# A nanobody against the RNase A-like domain of a bacterial CdiA-CT

A tryptophan set among arginines marks one end of this site on a bacterial CdiA-CT RNase A domain-containing protein. From its helix, the surface runs across several strands to the target's N-terminus. The binder was a 126-residue nanobody, numbered sequentially rather than by an antibody scheme. Nothing was measured: all structures and outcomes came from structure prediction.

Target: MLTRSATYPDRETAQWATQAVVSQNEQLVHRWLTRADRERLTIEAHWPSRAEPVGQVLPQATMLAGHPPVDVRAARVVLKRAPDSALGFTVHATFPILP

Starting nanobody: QVQLQESGGGLVAAGGSLRLSCAASGNVDDLSSMGWYRQAPGKERELVASIYLTGFIVYADSVKGRFTISRDNAKNTVYLAMASLKPEDTAVYYCAARDAYDDDDDYDGDYAPSYWGQGTQVTVSS

The nanobody's CDR1 initially met target Arg31 and Arg35, its CDR2 lay against Leu28, His46 and Pro48, and its acidic CDR3 reached from target Trp32 across the strands to Arg4. Each round was compared with the parent, the best design up to that point.

## Around target Arg40, Leu28 and His46

Round 1 introduced D104S, and the variant was predicted to match the parent, which was kept. Neither aspartate nor serine held a steady target contact at this CDR3 position, although binder Asp29 gained a salt bridge to target Arg31.

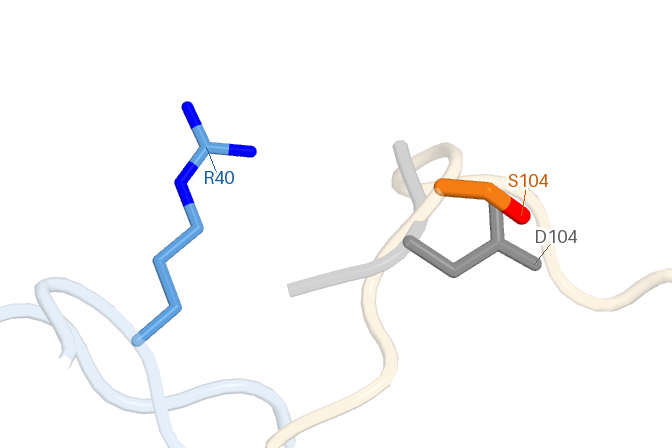
D104S near target Arg40, with the old side chain in gray, the new one in orange and target residues in blue. In every panel, a dashed line is a polar contact in that particular model; the text counts only contacts that most of the models share.

For S32G in round 2, the computed affinity declined, and the substitution was dropped. Binder Ser32 had only grazed target Leu28, yet the glycine variant could not be placed reliably. So faint a contact does not explain this; glycine may have loosened CDR1.

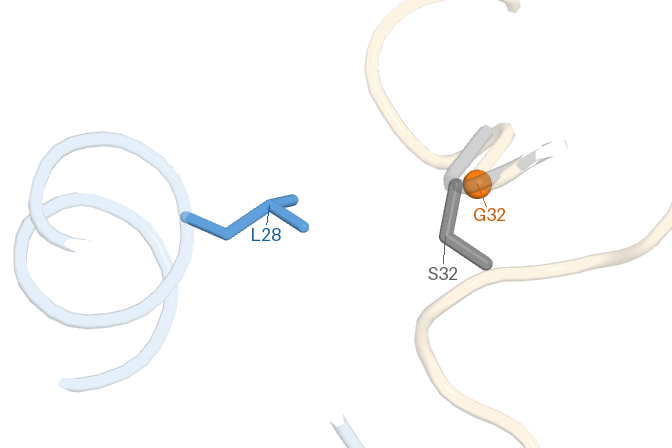
S32G beside target Leu28.

According to the prediction, F56Y in round 3 left the binder's hold on the target about the same, and the parent stayed. Both rings rested against target His46 and Pro48, and the added hydroxyl found no partner.

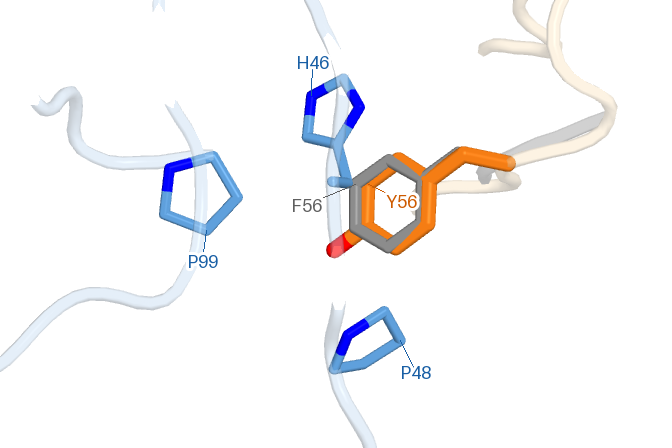
F56Y with target His46, Pro48 and Pro99.

## The strand face and its edges

Once Y111R was introduced in round 4, the nanobody became a tighter binder in the model, and this variant became the parent. Binder Tyr111 had lain across target Thr42, Glu44 and Arg76. Arginine retained Thr42 and Arg76, but brought its charge close to the latter, and binder Ala100 lost its backbone hydrogen bond to Thr42. These contacts do not account for the gain.

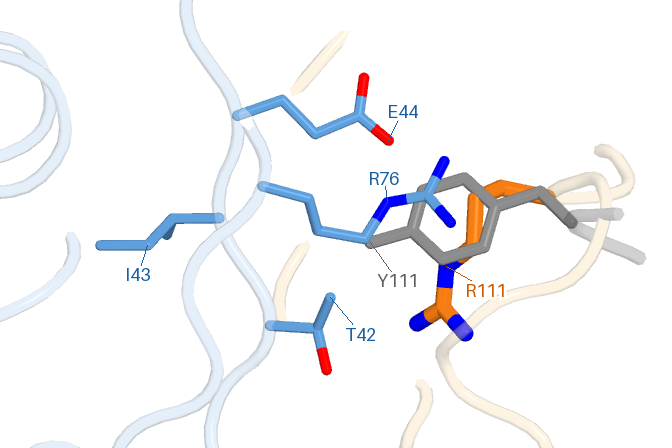
Y111R with target Thr42, Ile43, Glu44 and Arg76.

With D102G in round 5, the variant was expected to bind about as well as the parent and was not adopted. A faint contact with target Arg38 gave way to one with Thr42, and the pose shifted. Binder Ala100 regained its backbone bond while binder Asp30 lost a salt bridge to target Arg31, changes that may have offset each other.

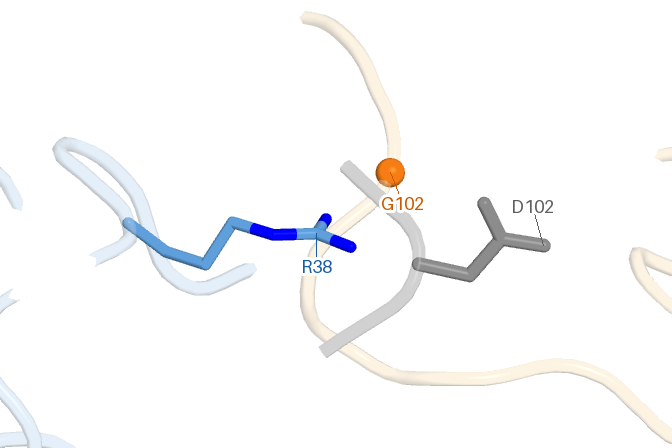
D102G near target Arg38.

Round 6 tested F56M, and predicted affinity fell, so the parent stood. Methionine still reached target His46 and Pro48, and new contacts appeared elsewhere. Since tyrosine had been tolerated, a flat, rigid ring probably suited those two cyclic side chains better than a flexible chain did.

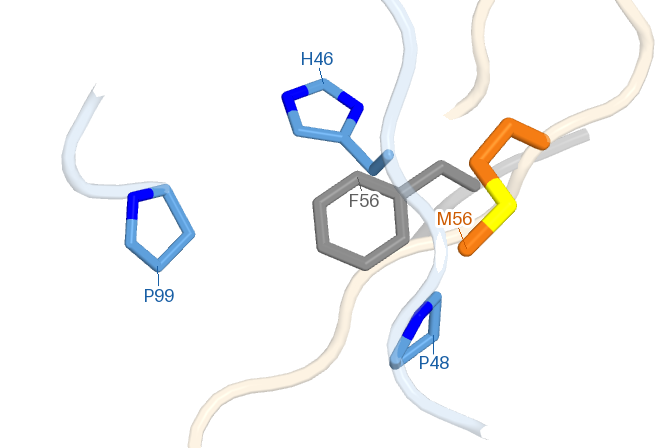
F56M with target His46, Pro48 and Pro99.

R111D, in round 7, was predicted to make the binder far worse at holding the target and was discarded. Arginine's contacts with target Thr42 and Arg76 gave way to a complex with no reliable pose. Although Arg76 might seem to invite an acid, a short carboxylate may have been repelled by target Glu44 while offering little surface for packing.

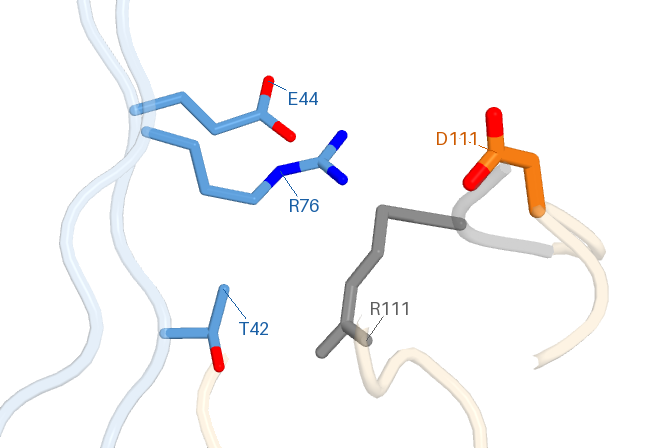
R111D laid onto the parent's pose, with target Thr42, Glu44 and Arg76.

After Y107E in round 8, the nanobody was modelled as a weaker binder, and the parent was retained. Binder Tyr107 had covered target Arg40, Val78, His92, Ala93 and Phe95. Glutamate kept Val78 and the backbone hydrogen bond to target Arg76, and formed a salt bridge with Arg40. That bridge perhaps failed to repay the cost of putting a charge beside a largely nonpolar patch.

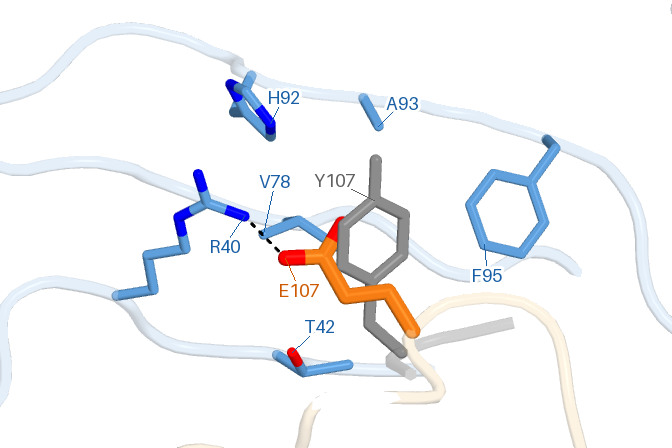
Y107E with target Arg40, Thr42, Val78, His92, Ala93 and Phe95.

## CDR2 and the His46–Pro48 patch

Round 9 returned to F56Y, now alongside binder Arg111, and the variant was predicted to outperform the parent, which it replaced. The ring again met target His46 and Pro48. The new contacts were distant: binder Asp108 hydrogen-bonded to target Thr3 and the backbone of Arg4. The contrast with round 3 suggests that the effect depended on the rest of the binder.

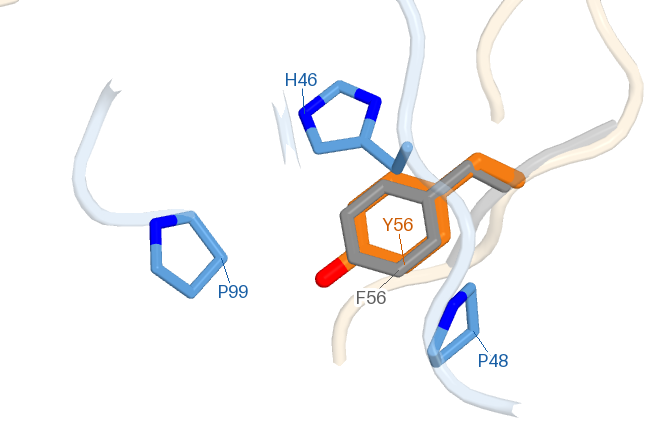
F56Y with target His46, Pro48 and Pro99.

Round 10 combined S32F, T54K, D103S and D106Y; computed affinity declined, and none was kept. Binder Phe32 reached target Ile43 and Glu44, Lys54 formed a salt bridge with target Glu26, and Tyr106 settled against target Val78, His92 and Ala93. Binder Ser103 lacked the aspartate's hydrogen bond to target Thr42. The pose shifted, moving binder Tyr56 off His46 and Pro48 and onto target Gln24. That displacement may have outweighed the new contacts, but no single substitution could be blamed.

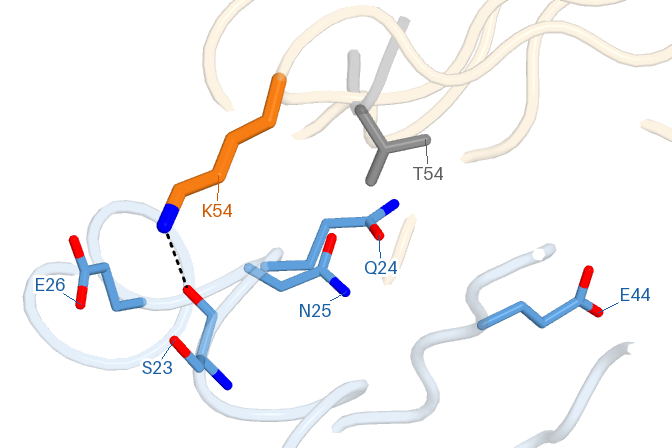
T54K with target Ser23, Gln24, Asn25, Glu26 and Glu44.

## The charged surfaces from target Arg35 to Glu44

By the prediction, D30R in round 11 improved the binder's grip, and it was carried forward. Binder Asp30 had paired with target Arg35; arginine paired with target Asp37 instead, despite lying near Arg38. Binder Asp29 took over Arg35, so CDR1 now engaged both a basic and an acidic residue, a plausible source of the gain. Binder Arg98 also formed a salt bridge with target Glu44, and binder Ala100 recovered its backbone bond to Thr42.

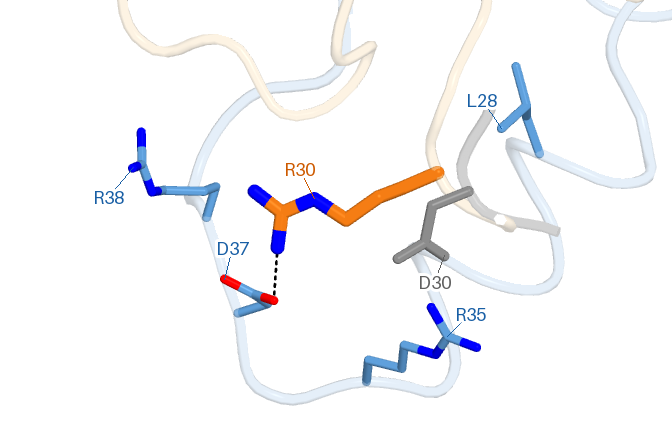
D30R with target Leu28, Arg35, Asp37 and Arg38.

With D105T in place in round 12, modelled binding was neither tighter nor weaker, and the parent remained. The aspartate's salt bridge to target Arg40 disappeared, and threonine made no lasting contact. Exposed ion pairs often contribute little because water competes for both partners, which may have applied here.

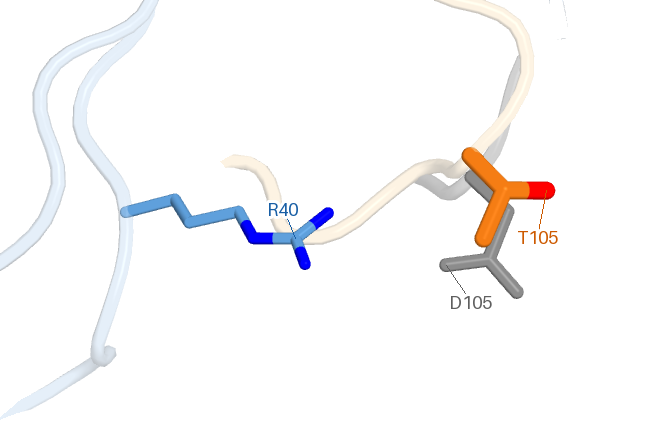
D105T near target Arg40.

Round 13 tried R111L, which was expected to equal the parent and was not taken up. Binder Arg111 by now formed a salt bridge with target Glu44, besides touching Thr42 and Arg76. Leucine contacted only Arg76 but removed the like-charge pairing, and binder Tyr52 gained a hydrogen bond to Glu44. Positive charge thus seemed unnecessary; a non-acidic aliphatic chain may have been enough.

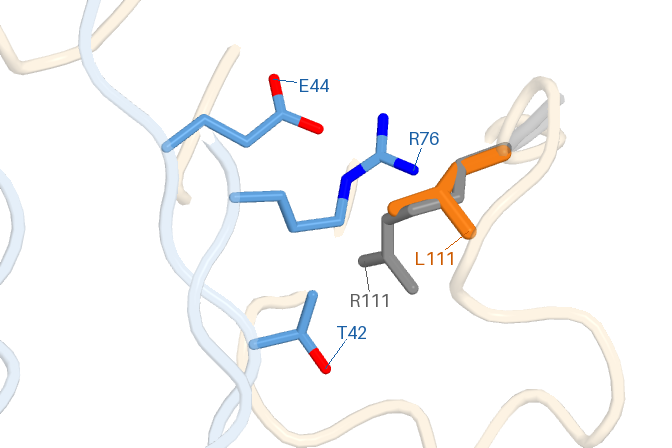
R111L with target Thr42, Glu44 and Arg76.

## Target Trp32 and the N-terminus

For Y101F in round 14, predicted affinity rose, giving a new parent. Binder Tyr101 had hydrogen-bonded to the backbone of target Trp32 while contacting Trp32, Asp37, Arg38 and Leu41. Phenylalanine lost that bond, kept the packing and added target Arg31 and Arg35. Binder Asp102 also gained a backbone hydrogen bond to target Arg40. Removing the hydroxyl may have let this part of CDR3 settle more closely.

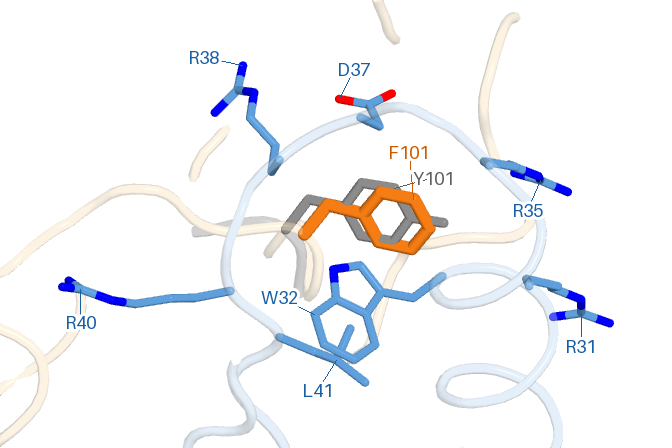
Y101F with target Arg31, Trp32, Arg35, Asp37, Arg38, Arg40 and Leu41.

In the model, D110S in round 15 made the binder no better or worse at holding the target, so the aspartate stayed. Serine gave up the salt bridge to target Arg4 without replacing it. Like the pair removed in round 12, this one appeared dispensable.

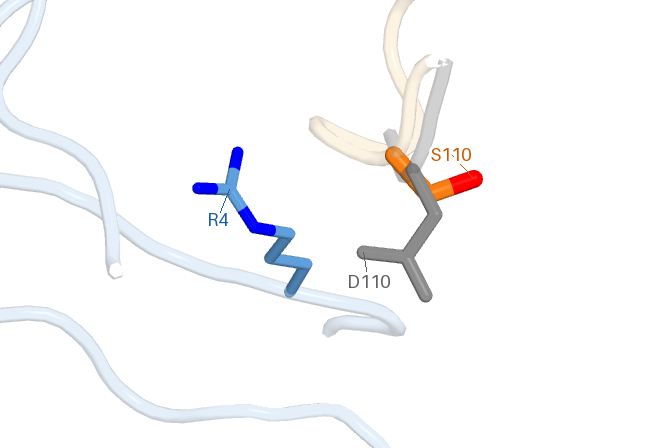
D110S near target Arg4.

Once L53V, I57L, V58N and G109E were introduced together in round 16, the nanobody was predicted to bind more tightly, and all were carried forward. Binder Val53 preserved the contact with target Leu28, position 57 still had no steady partner, and Asn58 brushed target Pro99. Binder Glu109 retained glycine's backbone hydrogen bond to target Arg76 and added packing against Thr3. That was the clearest new contact, but the gain could be assigned only to the group.

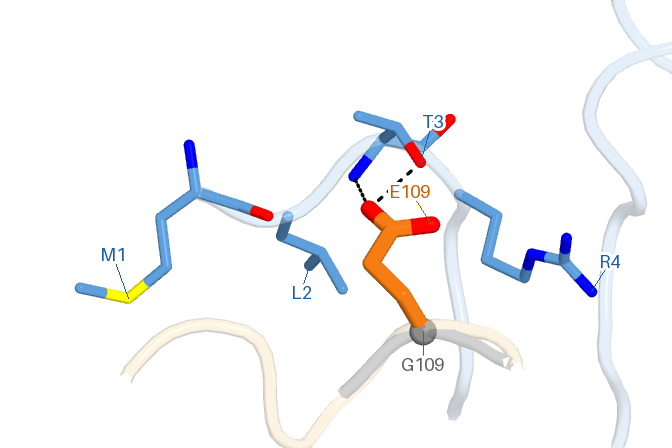
G109E with target Met1, Leu2, Thr3 and Arg4.

## The arginine-rich helix and the Phe95 patch

With F101E in round 17, the variant was predicted to match the parent, and phenylalanine was retained. Glutamate still lay against target Trp32 and Arg38, lost Asp37 and Leu41, and formed a salt bridge with Arg35. Binder Asp102 lost its backbone bond to target Arg40. Charge pairing may have compensated for the lost packing, since this pocket offers both basic and nonpolar groups.

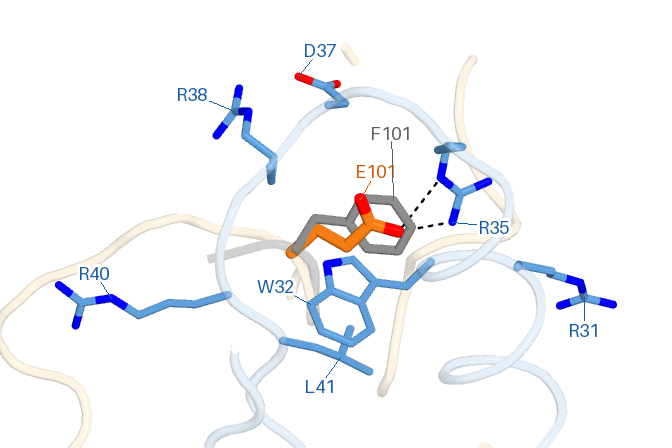
F101E with target Arg31, Trp32, Arg35, Asp37, Arg38, Arg40 and Leu41.

Round 18 brought D29N, L31V, Y52L and E109R together; computed affinity dropped sharply, and the set was rejected. Binder Asn29 lacked the salt bridge to target Arg35 and the backbone bond to Arg31, while Val31 only grazed target Leu28, as leucine had. Binder Leu52 left target His46 for Glu44, and Arg109 lost both target Thr3 and the backbone bond to Arg76. Binder Ala100 also came away from target Thr42. Making the binder less acidic opposite these arginines may have hurt, but the substitutions were not tested separately.

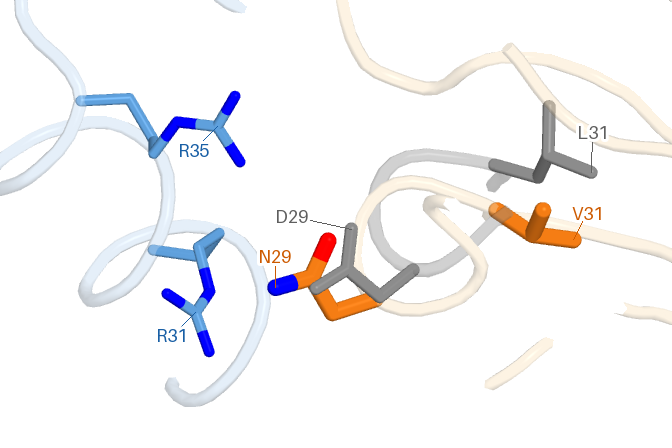
D29N and L31V with target Arg31 and Arg35.

According to the prediction, Y107N in round 19 left binding about level, and the parent stayed. Asparagine only skimmed target Val78 and Phe95, losing the ring's broad packing and the backbone bond to Arg76. Elsewhere, binder Asp103 gained a salt bridge to target Arg38, and binder Asp110 engaged target Met1. Those gains may have compensated. Although the parent differed, the comparison suggests that round 8 suffered from glutamate's charge as well as any loss of packing.

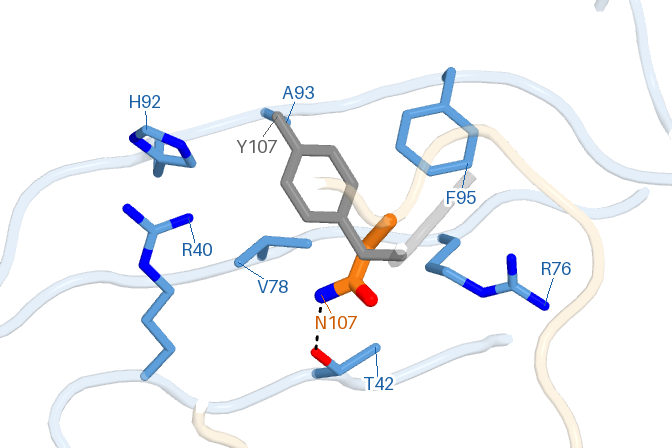
Y107N with target Arg40, Thr42, Arg76, Val78, His92, Ala93 and Phe95.

## The whole interface

The best design came from round 16 and carried D30R, L53V, F56Y, I57L, V58N, Y101F, G109E and Y111R. It was predicted to bind far better than the starting nanobody, with a confidently modelled interface.

Final nanobody: QVQLQESGGGLVAAGGSLRLSCAASGNVDRLSSMGWYRQAPGKERELVASIYVTGYLNYADSVKGRFTISRDNAKNTVYLAMASLKPEDTAVYYCAARDAFDDDDDYDEDRAPSYWGQGTQVTVSS

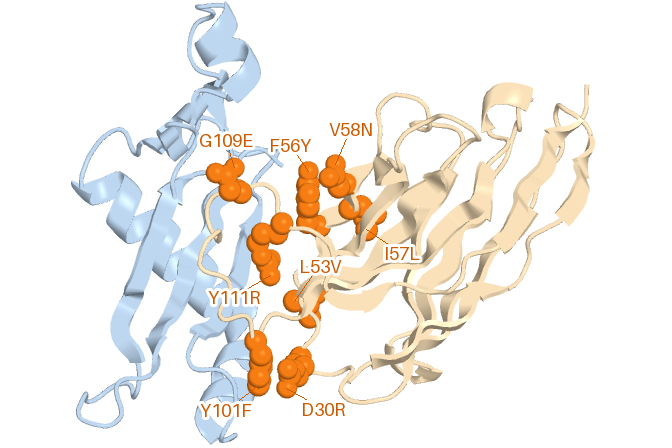
The final complex, with the target in pale blue, the binder in pale orange and side chains that differ from the start as orange spheres.

The predictions favored a CDR3 spanning the site, with backbone hydrogen bonds from binder Ala100, Asp102, Tyr107 and Glu109 to target Thr42, Arg40 and Arg76. At binder position 101, beside target Trp32, they preferred phenylalanine to tyrosine and also accepted glutamate. Position 111 did best with arginine or leucine against target Arg76. Tyrosine at 107 covered the Val78–Phe95 patch, though neutral asparagine was tolerated.

In the other loops, the models favored an aromatic ring at binder position 56 against target His46 and Pro48, and an Asp29–Arg30 pair facing target Arg35 and Asp37. Binder aspartates 102, 104, 105 and 110 could each be replaced with little predicted effect.

The predictions argued most strongly against aspartate at binder position 111 and the combined substitutions of round 18. They also disfavored glycine at 32, methionine at 56, glutamate at 107, and the round 10 combination that pulled Tyr56 away from target His46 and Pro48.